User: The target is a bacterial glutamine amidotransferase type-2 domain-containing protein, possibly just one domain of it, and the binder is a nanobody.

Target sequence: MSRIPDKSRIRRQAQDDKPKEECAIFGIFNSSEASNFTYLGLYSMQHRGQESSGIVSSDGEHLYRYAGMGLVAHIFTETKLKELQGYAAIGHNRYSTTGASF

Starting nanobody: EVQLVESGGGTVQPGGSLRLSCEVSGTLFRINVMGWDRQAPGKQRELVATILSERNINYADSVKGRFAISRDKDKNTVYLEMNNLKPEDTAVYYCDVKQLNRGTGRITESWGQGTQVTVSS

Here is the predicted structure of the unmutated complex.
Amino acid sequence: MSRIPDKSRIRRQAQDDKPKEECAIFGIFNSSEASNFTYLGLYSMQHRGQESSGIVSSDGEHLYRYAGMGLVAHIFTETKLKELQGYAAIGHNRYSTTGASF
Amino acid sequence: EVQLVESGGGTVQPGGSLRLSCEVSGTLFRINVMGWDRQAPGKQRELVATILSERNINYADSVKGRFAISRDKDKNTVYLEMNNLKPEDTAVYYCDVKQLNRGTGRITESWGQGTQVTVSS
């Protein structure tokens, strides 16, 4: 069991992000469908600036990770989603810094 | 297949409030997310808010603190409470649902016809 570092284990990602990169984060906990819901959440938040996406899931013992470039539905296939096992998952989208046309 | 019908749009003065409703008919897959997009004249459609559950809600930065999305679990109805409305909120607002077929990994999207919101001084 690892010791928790003082302040370094808790980063305030949303407030520390630089103006040149924009990200969206989505998380699901306590669900047998955690990675599937995370995938759908990321899909719903993507827009024209979409560059990449990644998901990390956990079954309480292992972490499972997959990430790629492009649109969310092109990155995550049924096979990849089944490999993202567990009851908790966190995902992110990364967007270009061209200024939202939205 | 599902159908979505938005209602509650209208014209209000700046600072005013509106409540949009979206009723979903048909059978939803268990793994779904609902939300609202908007499109102003001459502009691209943009995300306003999404809701997966009470604890999984996302808003566009431009509406945080002013808009609130909610979902009635019993009726498959989603709402958007819009407060402190500004002229830049003028747009057609679309309700949408995205569903995941667990067996295929395929996402399907459905949209309503939209409801007009106009904020004018």

Where do they meet?

Expert: The site is a largely helical surface. The target offers aromatic and aliphatic side chains at F37, Y39, L40, Y43 and M45, alongside polar N36 and S44, with F26 on a strand and E33 in a loop. The nanobody's CDR1 sits by target E33 and F37, CDR2 by F26, and CDR3 along Y39 and Y43. Numbering is sequential along each chain and follows no antibody scheme. All structures and mutation effects here come from computational prediction, not measurement.

User: What does L52M do in the first round?

Expert: Predicted binding is improved. In CDR2, L52 rests against target F26 and F37, and methionine keeps both while also reaching target L40. Its flexible, unbranched chain may settle into this spot more easily than leucine does, though that does not make each contact essential. The M52 design becomes the incumbent, the best so far, on which further mutations are built and judged.

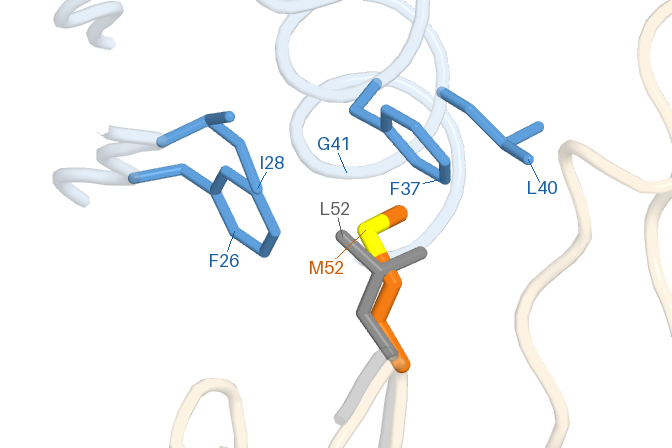
L52M beside target F26, I28, F37, L40 and G41, with the old side chain gray, the new one orange and target residues blue. Dashes in these pictures mark polar contacts in a single prediction; the description keeps to bonds found in a majority of the models.

User: What about R30Y with N58W?

Expert: The pair is predicted to be neutral. In CDR1, R30 only grazes target E33 and F37, whereas tyrosine lies against F37. In CDR2, tryptophan meets target M45 just as N58 does, and binder I31 gains contact with target L40. The extra aromatic surface brings no net benefit, so the incumbent stays.

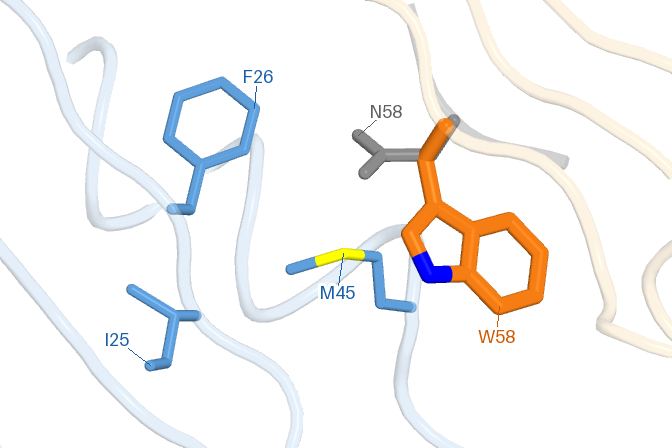
N58W with target I25, F26 and M45.

User: And M52R together with G103E?

Expert: That combination is predicted to be severely damaging. In the incumbent, M52 touches target F26, F37 and L40, while G103 in CDR3 skims target E78. The variant cannot be placed reliably, so its contacts are unknown. A long cation among hydrophobic residues could be costly, as could an acid near E78, but this round cannot separate the two. Neither is kept.

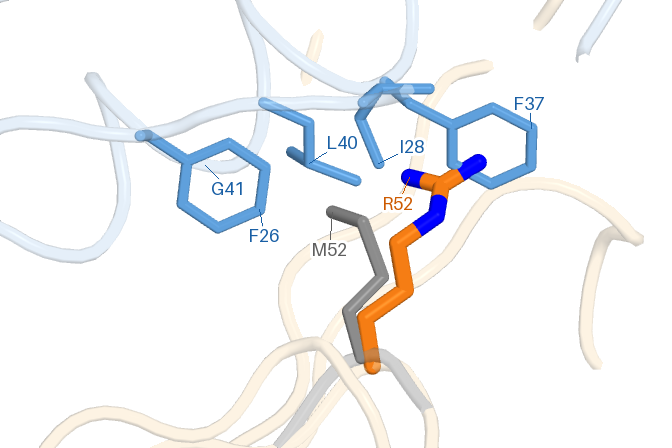
M52R laid onto the earlier design's pose, with target F26, I28, F37, L40 and G41.

User: How does I107H fare?

Expert: It is expected to reduce affinity. I107, in CDR3, nestles against target Y39, L40 and Y43. Histidine still leans on L40 and Y43 and forms hydrogen bonds to both tyrosines, but gives up the packing against Y39. Polar groups must shed water to make such bonds, so they may repay less than the nonpolar fit they replace. Isoleucine stays.

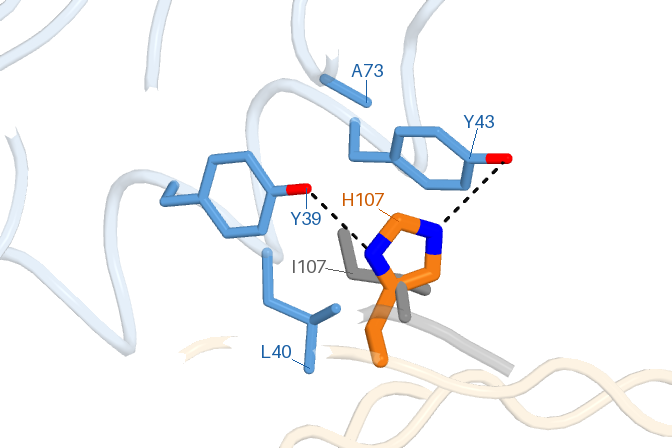
I107H with target Y39, L40, Y43 and A73.

User: What happens with V33I?

Expert: Predicted binding is essentially unchanged. Valine and isoleucine at this CDR1 position both contact target L40 and S44, while binder N58 loses its contact with target M45. There seems to be room for one more carbon but no net reward for it, and the incumbent is retained.

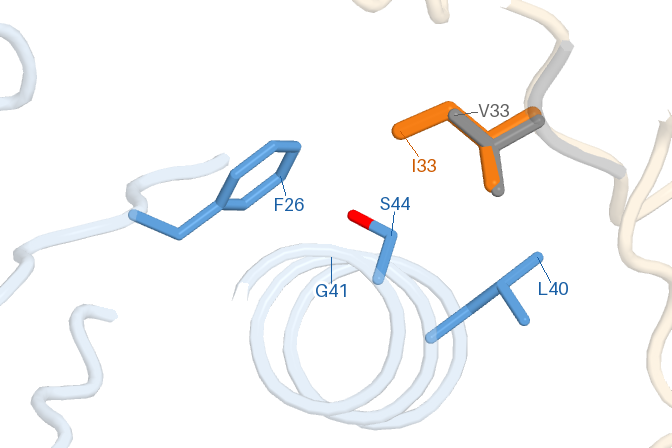
V33I with target F26, L40, G41 and S44.

User: What about M52L plus G103S?

Expert: Together they are predicted to be deleterious. Leucine at 52 keeps target F26 and F37 but loses L40, and serine at 103 only brushes target E78, as glycine does. Binder V33, N56 and N58 also lose their packing against target S44, F26 and M45, respectively. The first round favors methionine over leucine, so the reversal probably contributes, although serine's share is unknown. Both are dropped.

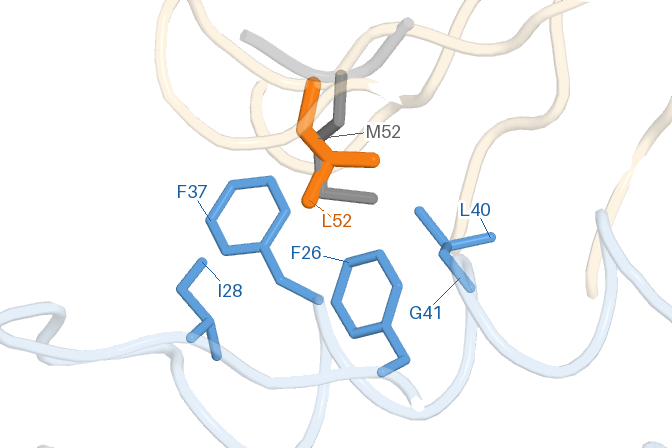
M52L with target F26, I28, F37, L40 and G41.

User: What does I107L do?

Expert: Predicted binding is sharply reduced. Leucine touches the same target residues as isoleucine, Y39, L40 and Y43, so the contacts do not explain the loss. The two are isomers, but isoleucine branches closer to the backbone, and that shape may matter against the tyrosine rings. The incumbent keeps I107.

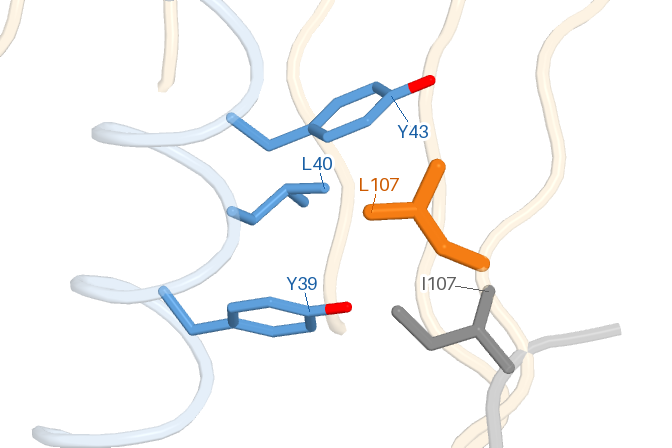
I107L with target Y39, L40 and Y43.

User: And T50N?

Expert: This mutation is predicted to be tolerated, without a gain. T50 in CDR2 hardly reaches target S44, whereas asparagine forms a hydrogen bond to that residue's backbone. Binder I31 also picks up target L40. The new bond may simply replace one with water, and the mutation is not carried forward.

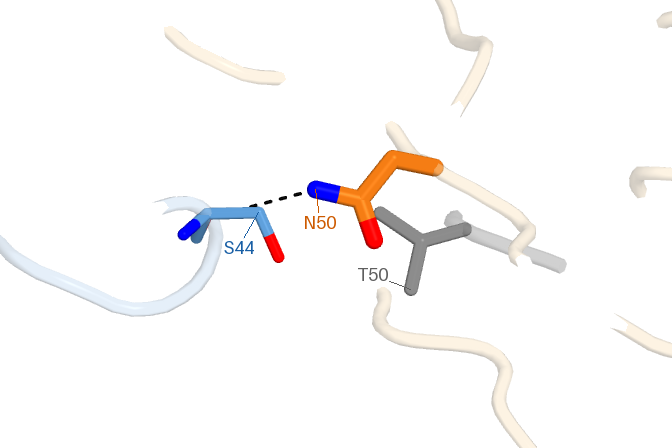
T50N with target S44.

User: How about G103A?

Expert: Its predicted effect is neutral. Glycine and alanine alike make only glancing contact with target E78. This part of CDR3 appears to lie at the rim of the interface, where an added methyl group has little to do. G103 remains.

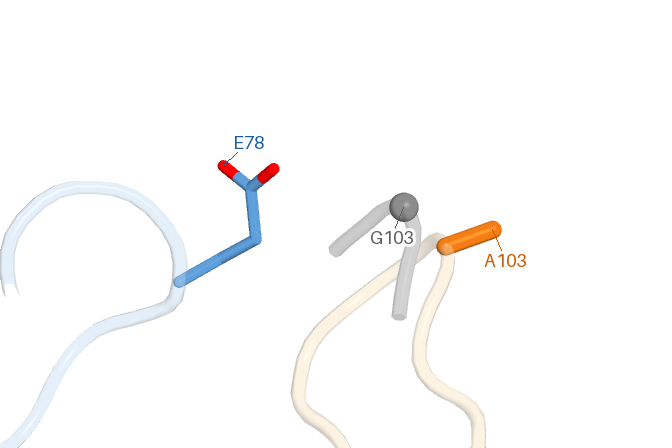
G103A with target E78.

User: What comes of L100I?

Expert: It is expected to reduce affinity greatly. L100 in CDR3 sits against target N36 and Y39, and isoleucine keeps both and adds L40. Elsewhere, binder E54 gains target F37, while binder V33 and N58 lose target S44 and M45, respectively. Moving the branch toward the backbone may shift how the nanobody sits, but the contacts give no clear account of so large a loss. Leucine is retained.

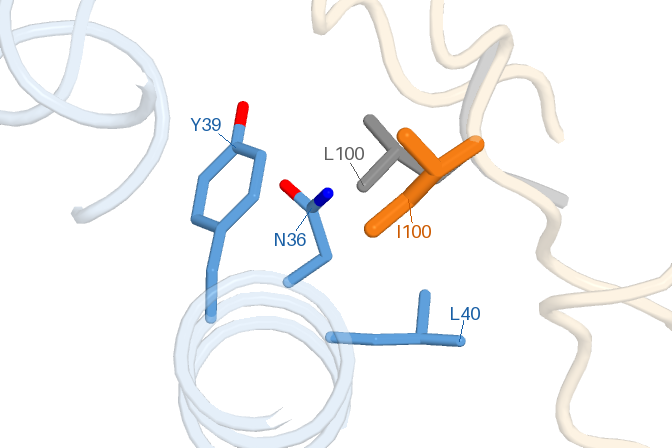
L100I with target N36, Y39 and L40.

User: What about I31L with N101P?

Expert: The pair is predicted to be beneficial. Leucine at 31 in CDR1 contacts target E33, N36 and F37, as isoleucine does, and position 101 in CDR3 has no stable target contact before or after. Binder L47, in the framework, now meets target M45, and binder T50 meets target S44, while binder N56 loses a hydrogen bond to the backbone of target G27. Proline restricts the backbone and might steady CDR3, or leucine might seat CDR1 better, so neither gets sole credit. Both join M52 in the new incumbent.

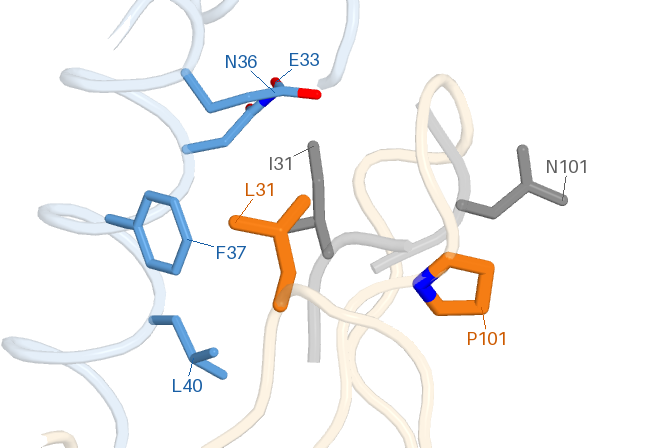
I31L and N101P with target E33, N36, F37 and L40.

User: What does L100P do?

Expert: It is predicted to be highly deleterious. Leucine lies against target N36 and Y39, whereas the proline variant has no dependable modelled position on the target. Proline lacks leucine's reach, and placing it directly before binder P101 may also distort the loop. The incumbent stands.

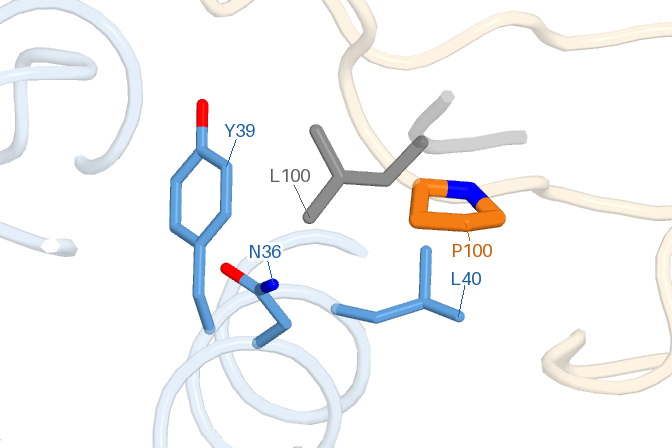
L100P with target N36, Y39 and L40.

User: And I107T?

Expert: Predicted binding is greatly reduced. Of isoleucine's packing against target Y39, L40 and Y43, threonine keeps only Y43, adding a hydrogen bond to Y39. The backbone of binder G105 loses its own bond to Y39, and binder L47 and T50 lose target M45 and S44. Threonine branches like isoleucine but is smaller and polar. Taken with histidine and leucine, it suggests that this position needs both nonpolar bulk and a particular shape, so I107 stays.

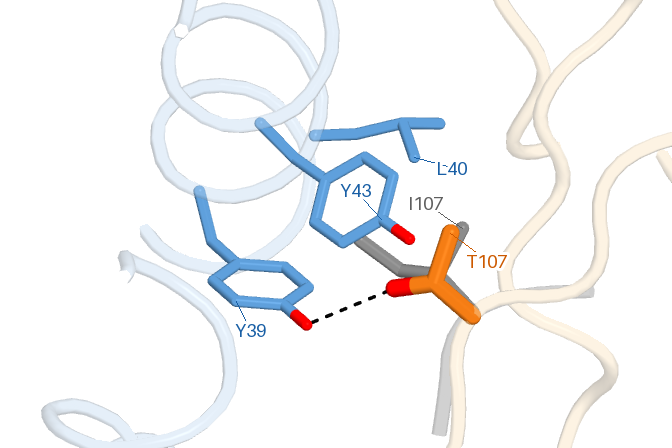
I107T with target Y39, L40 and Y43.

User: How does V33I combined with M52D fare?

Expert: This combination is expected to enhance affinity. Position 33 keeps target L40 but lets go of S44, and aspartate at 52 keeps target F37 while giving up F26 and L40. The surrounding CDR2 contacts change too: binder E54 forms a hydrogen bond to target S31 and packs against F37, and binder N56 moves from target F26 to I28. Binder Q44 loses a hydrogen bond to target R48, and binder T50 loses target S44.

A short, polar residue at 52 may let CDR2 settle differently, with its neighbors taking over the packing. V33I alone is neutral on an earlier incumbent, which hints at a role for aspartate, but M52D is not tested alone and the two may cooperate. Both enter the incumbent.

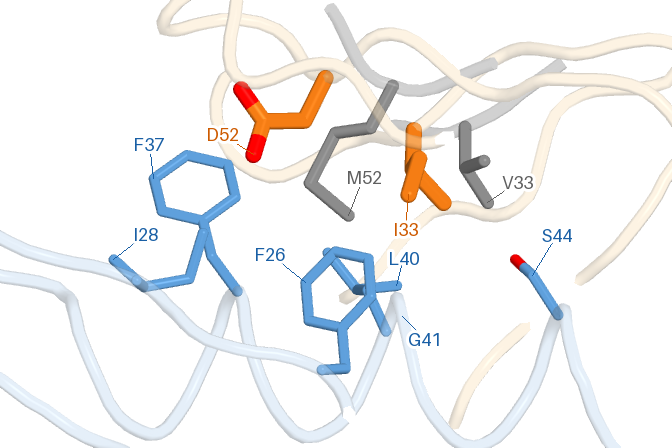
M52D and V33I with target F26, I28, F37, L40, G41 and S44.

User: What about N32F with L100M?

Expert: They are predicted to be strongly damaging. Position 32 in CDR1 only skims target F37 and L40 with either side chain. L100 contacts target N36, Y39 and L40 in this incumbent, and methionine loses L40. Binder Q44 also loses its packing against target R48. A poorer fit at 100 would agree with earlier rounds, but the bulky phenylalanine could contribute. Neither is adopted.

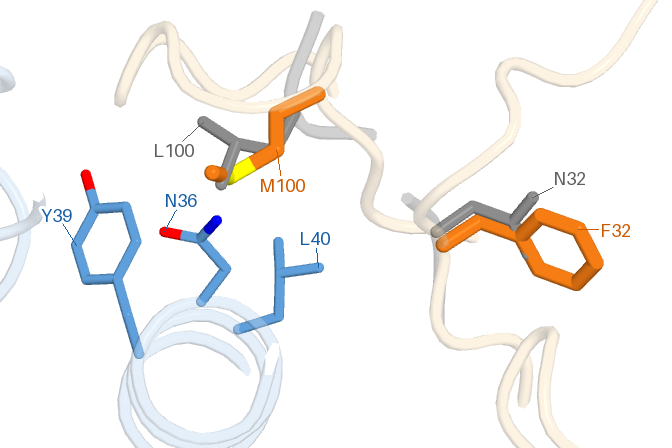
L100M and N32F with target N36, Y39 and L40.

User: What happens with L100E and G103S?

Expert: A large reduction in affinity is expected. Glutamate at 100 holds target Y39 but loses N36 and L40, and serine at 103 loses glycine's faint contact with target E78. The salt bridge from binder R102 to target E33 also disappears. A charge in leucine's nonpolar seat is a plausible cause, though serine's effect is not isolated. The incumbent is kept.

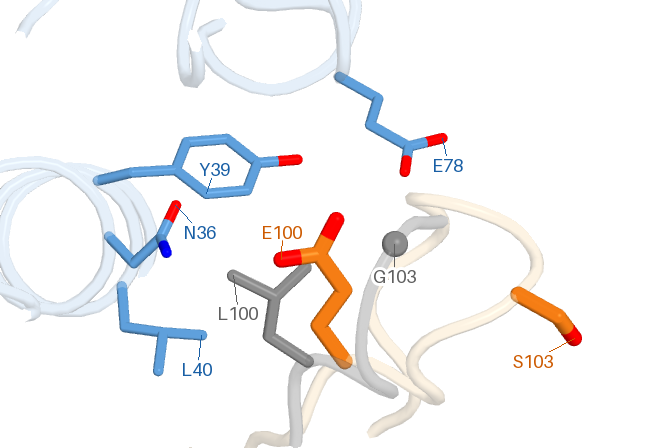
L100E and G103S with target N36, Y39, L40 and E78.

User: And K98M with L100W?

Expert: Predicted binding is drastically reduced. In the incumbent's CDR3, K98 lies along target Y43 and S44, and L100 against target N36, Y39 and L40. The variant yields no trustworthy arrangement from which to read contacts. Tryptophan may be too large for this spot, and losing lysine's charge may matter too. Both are discarded.

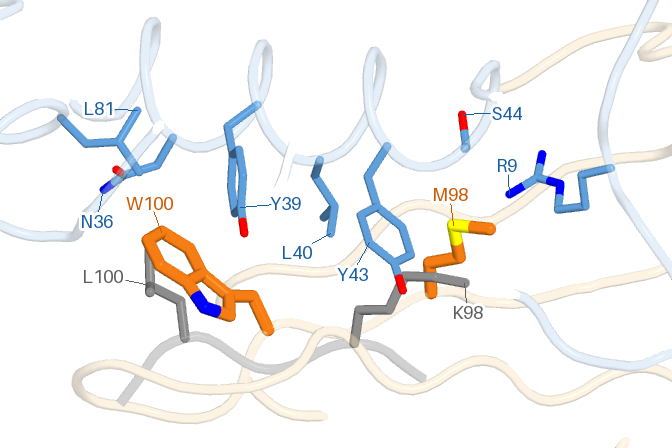
L100W and K98M with target R9, N36, Y39, L40, Y43, S44 and L81.

User: Which design is best overall?

Expert: It carries I31L, V33I, L52D and N101P relative to the start. Its predicted binding is greatly improved, and its interface is modelled with confidence.

Final nanobody: EVQLVESGGGTVQPGGSLRLSCEVSGTLFRLNIMGWDRQAPGKQRELVATIDSERNINYADSVKGRFAISRDKDKNTVYLEMNNLKPEDTAVYYCDVKQLPRGTGRITESWGQGTQVTVSS

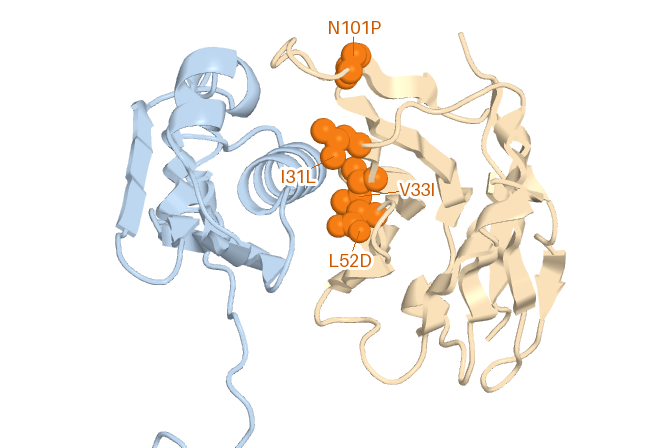
The whole final complex, with the target pale blue, the binder pale orange and side chains that differ from the start as orange spheres.

User: What does this target want from a binder?

Expert: The predictions favor precisely shaped aliphatic side chains in CDR3: leucine at 100 against target N36, Y39 and L40, and isoleucine at 107 against target Y39, L40 and Y43. Around them, binder K98 and E109 engage target Y43, binder R102 pairs with target E33, and the backbone of binder G105 bonds to target Y39 and E78.

In CDR1, nonpolar L31 and I33 cover target F37 and L40. In CDR2, D52, E54, N56 and N58 spread across target F37, S31, I28 and F26, while framework Q44 and L47 meet target R48 and M45. The support for L31 with P101, and for I33 with D52, applies to each as a pair.

The predictions argue against replacing binder L100 or I107, even with an isomer, against trading the packing at 107 for hydrogen bonds, and against combining R52 with E103. Aromatics at 30 and 58, or a new hydrogen bond at 50, bring no predicted gain. On this surface, the fit of a side chain appears to matter more than added contacts.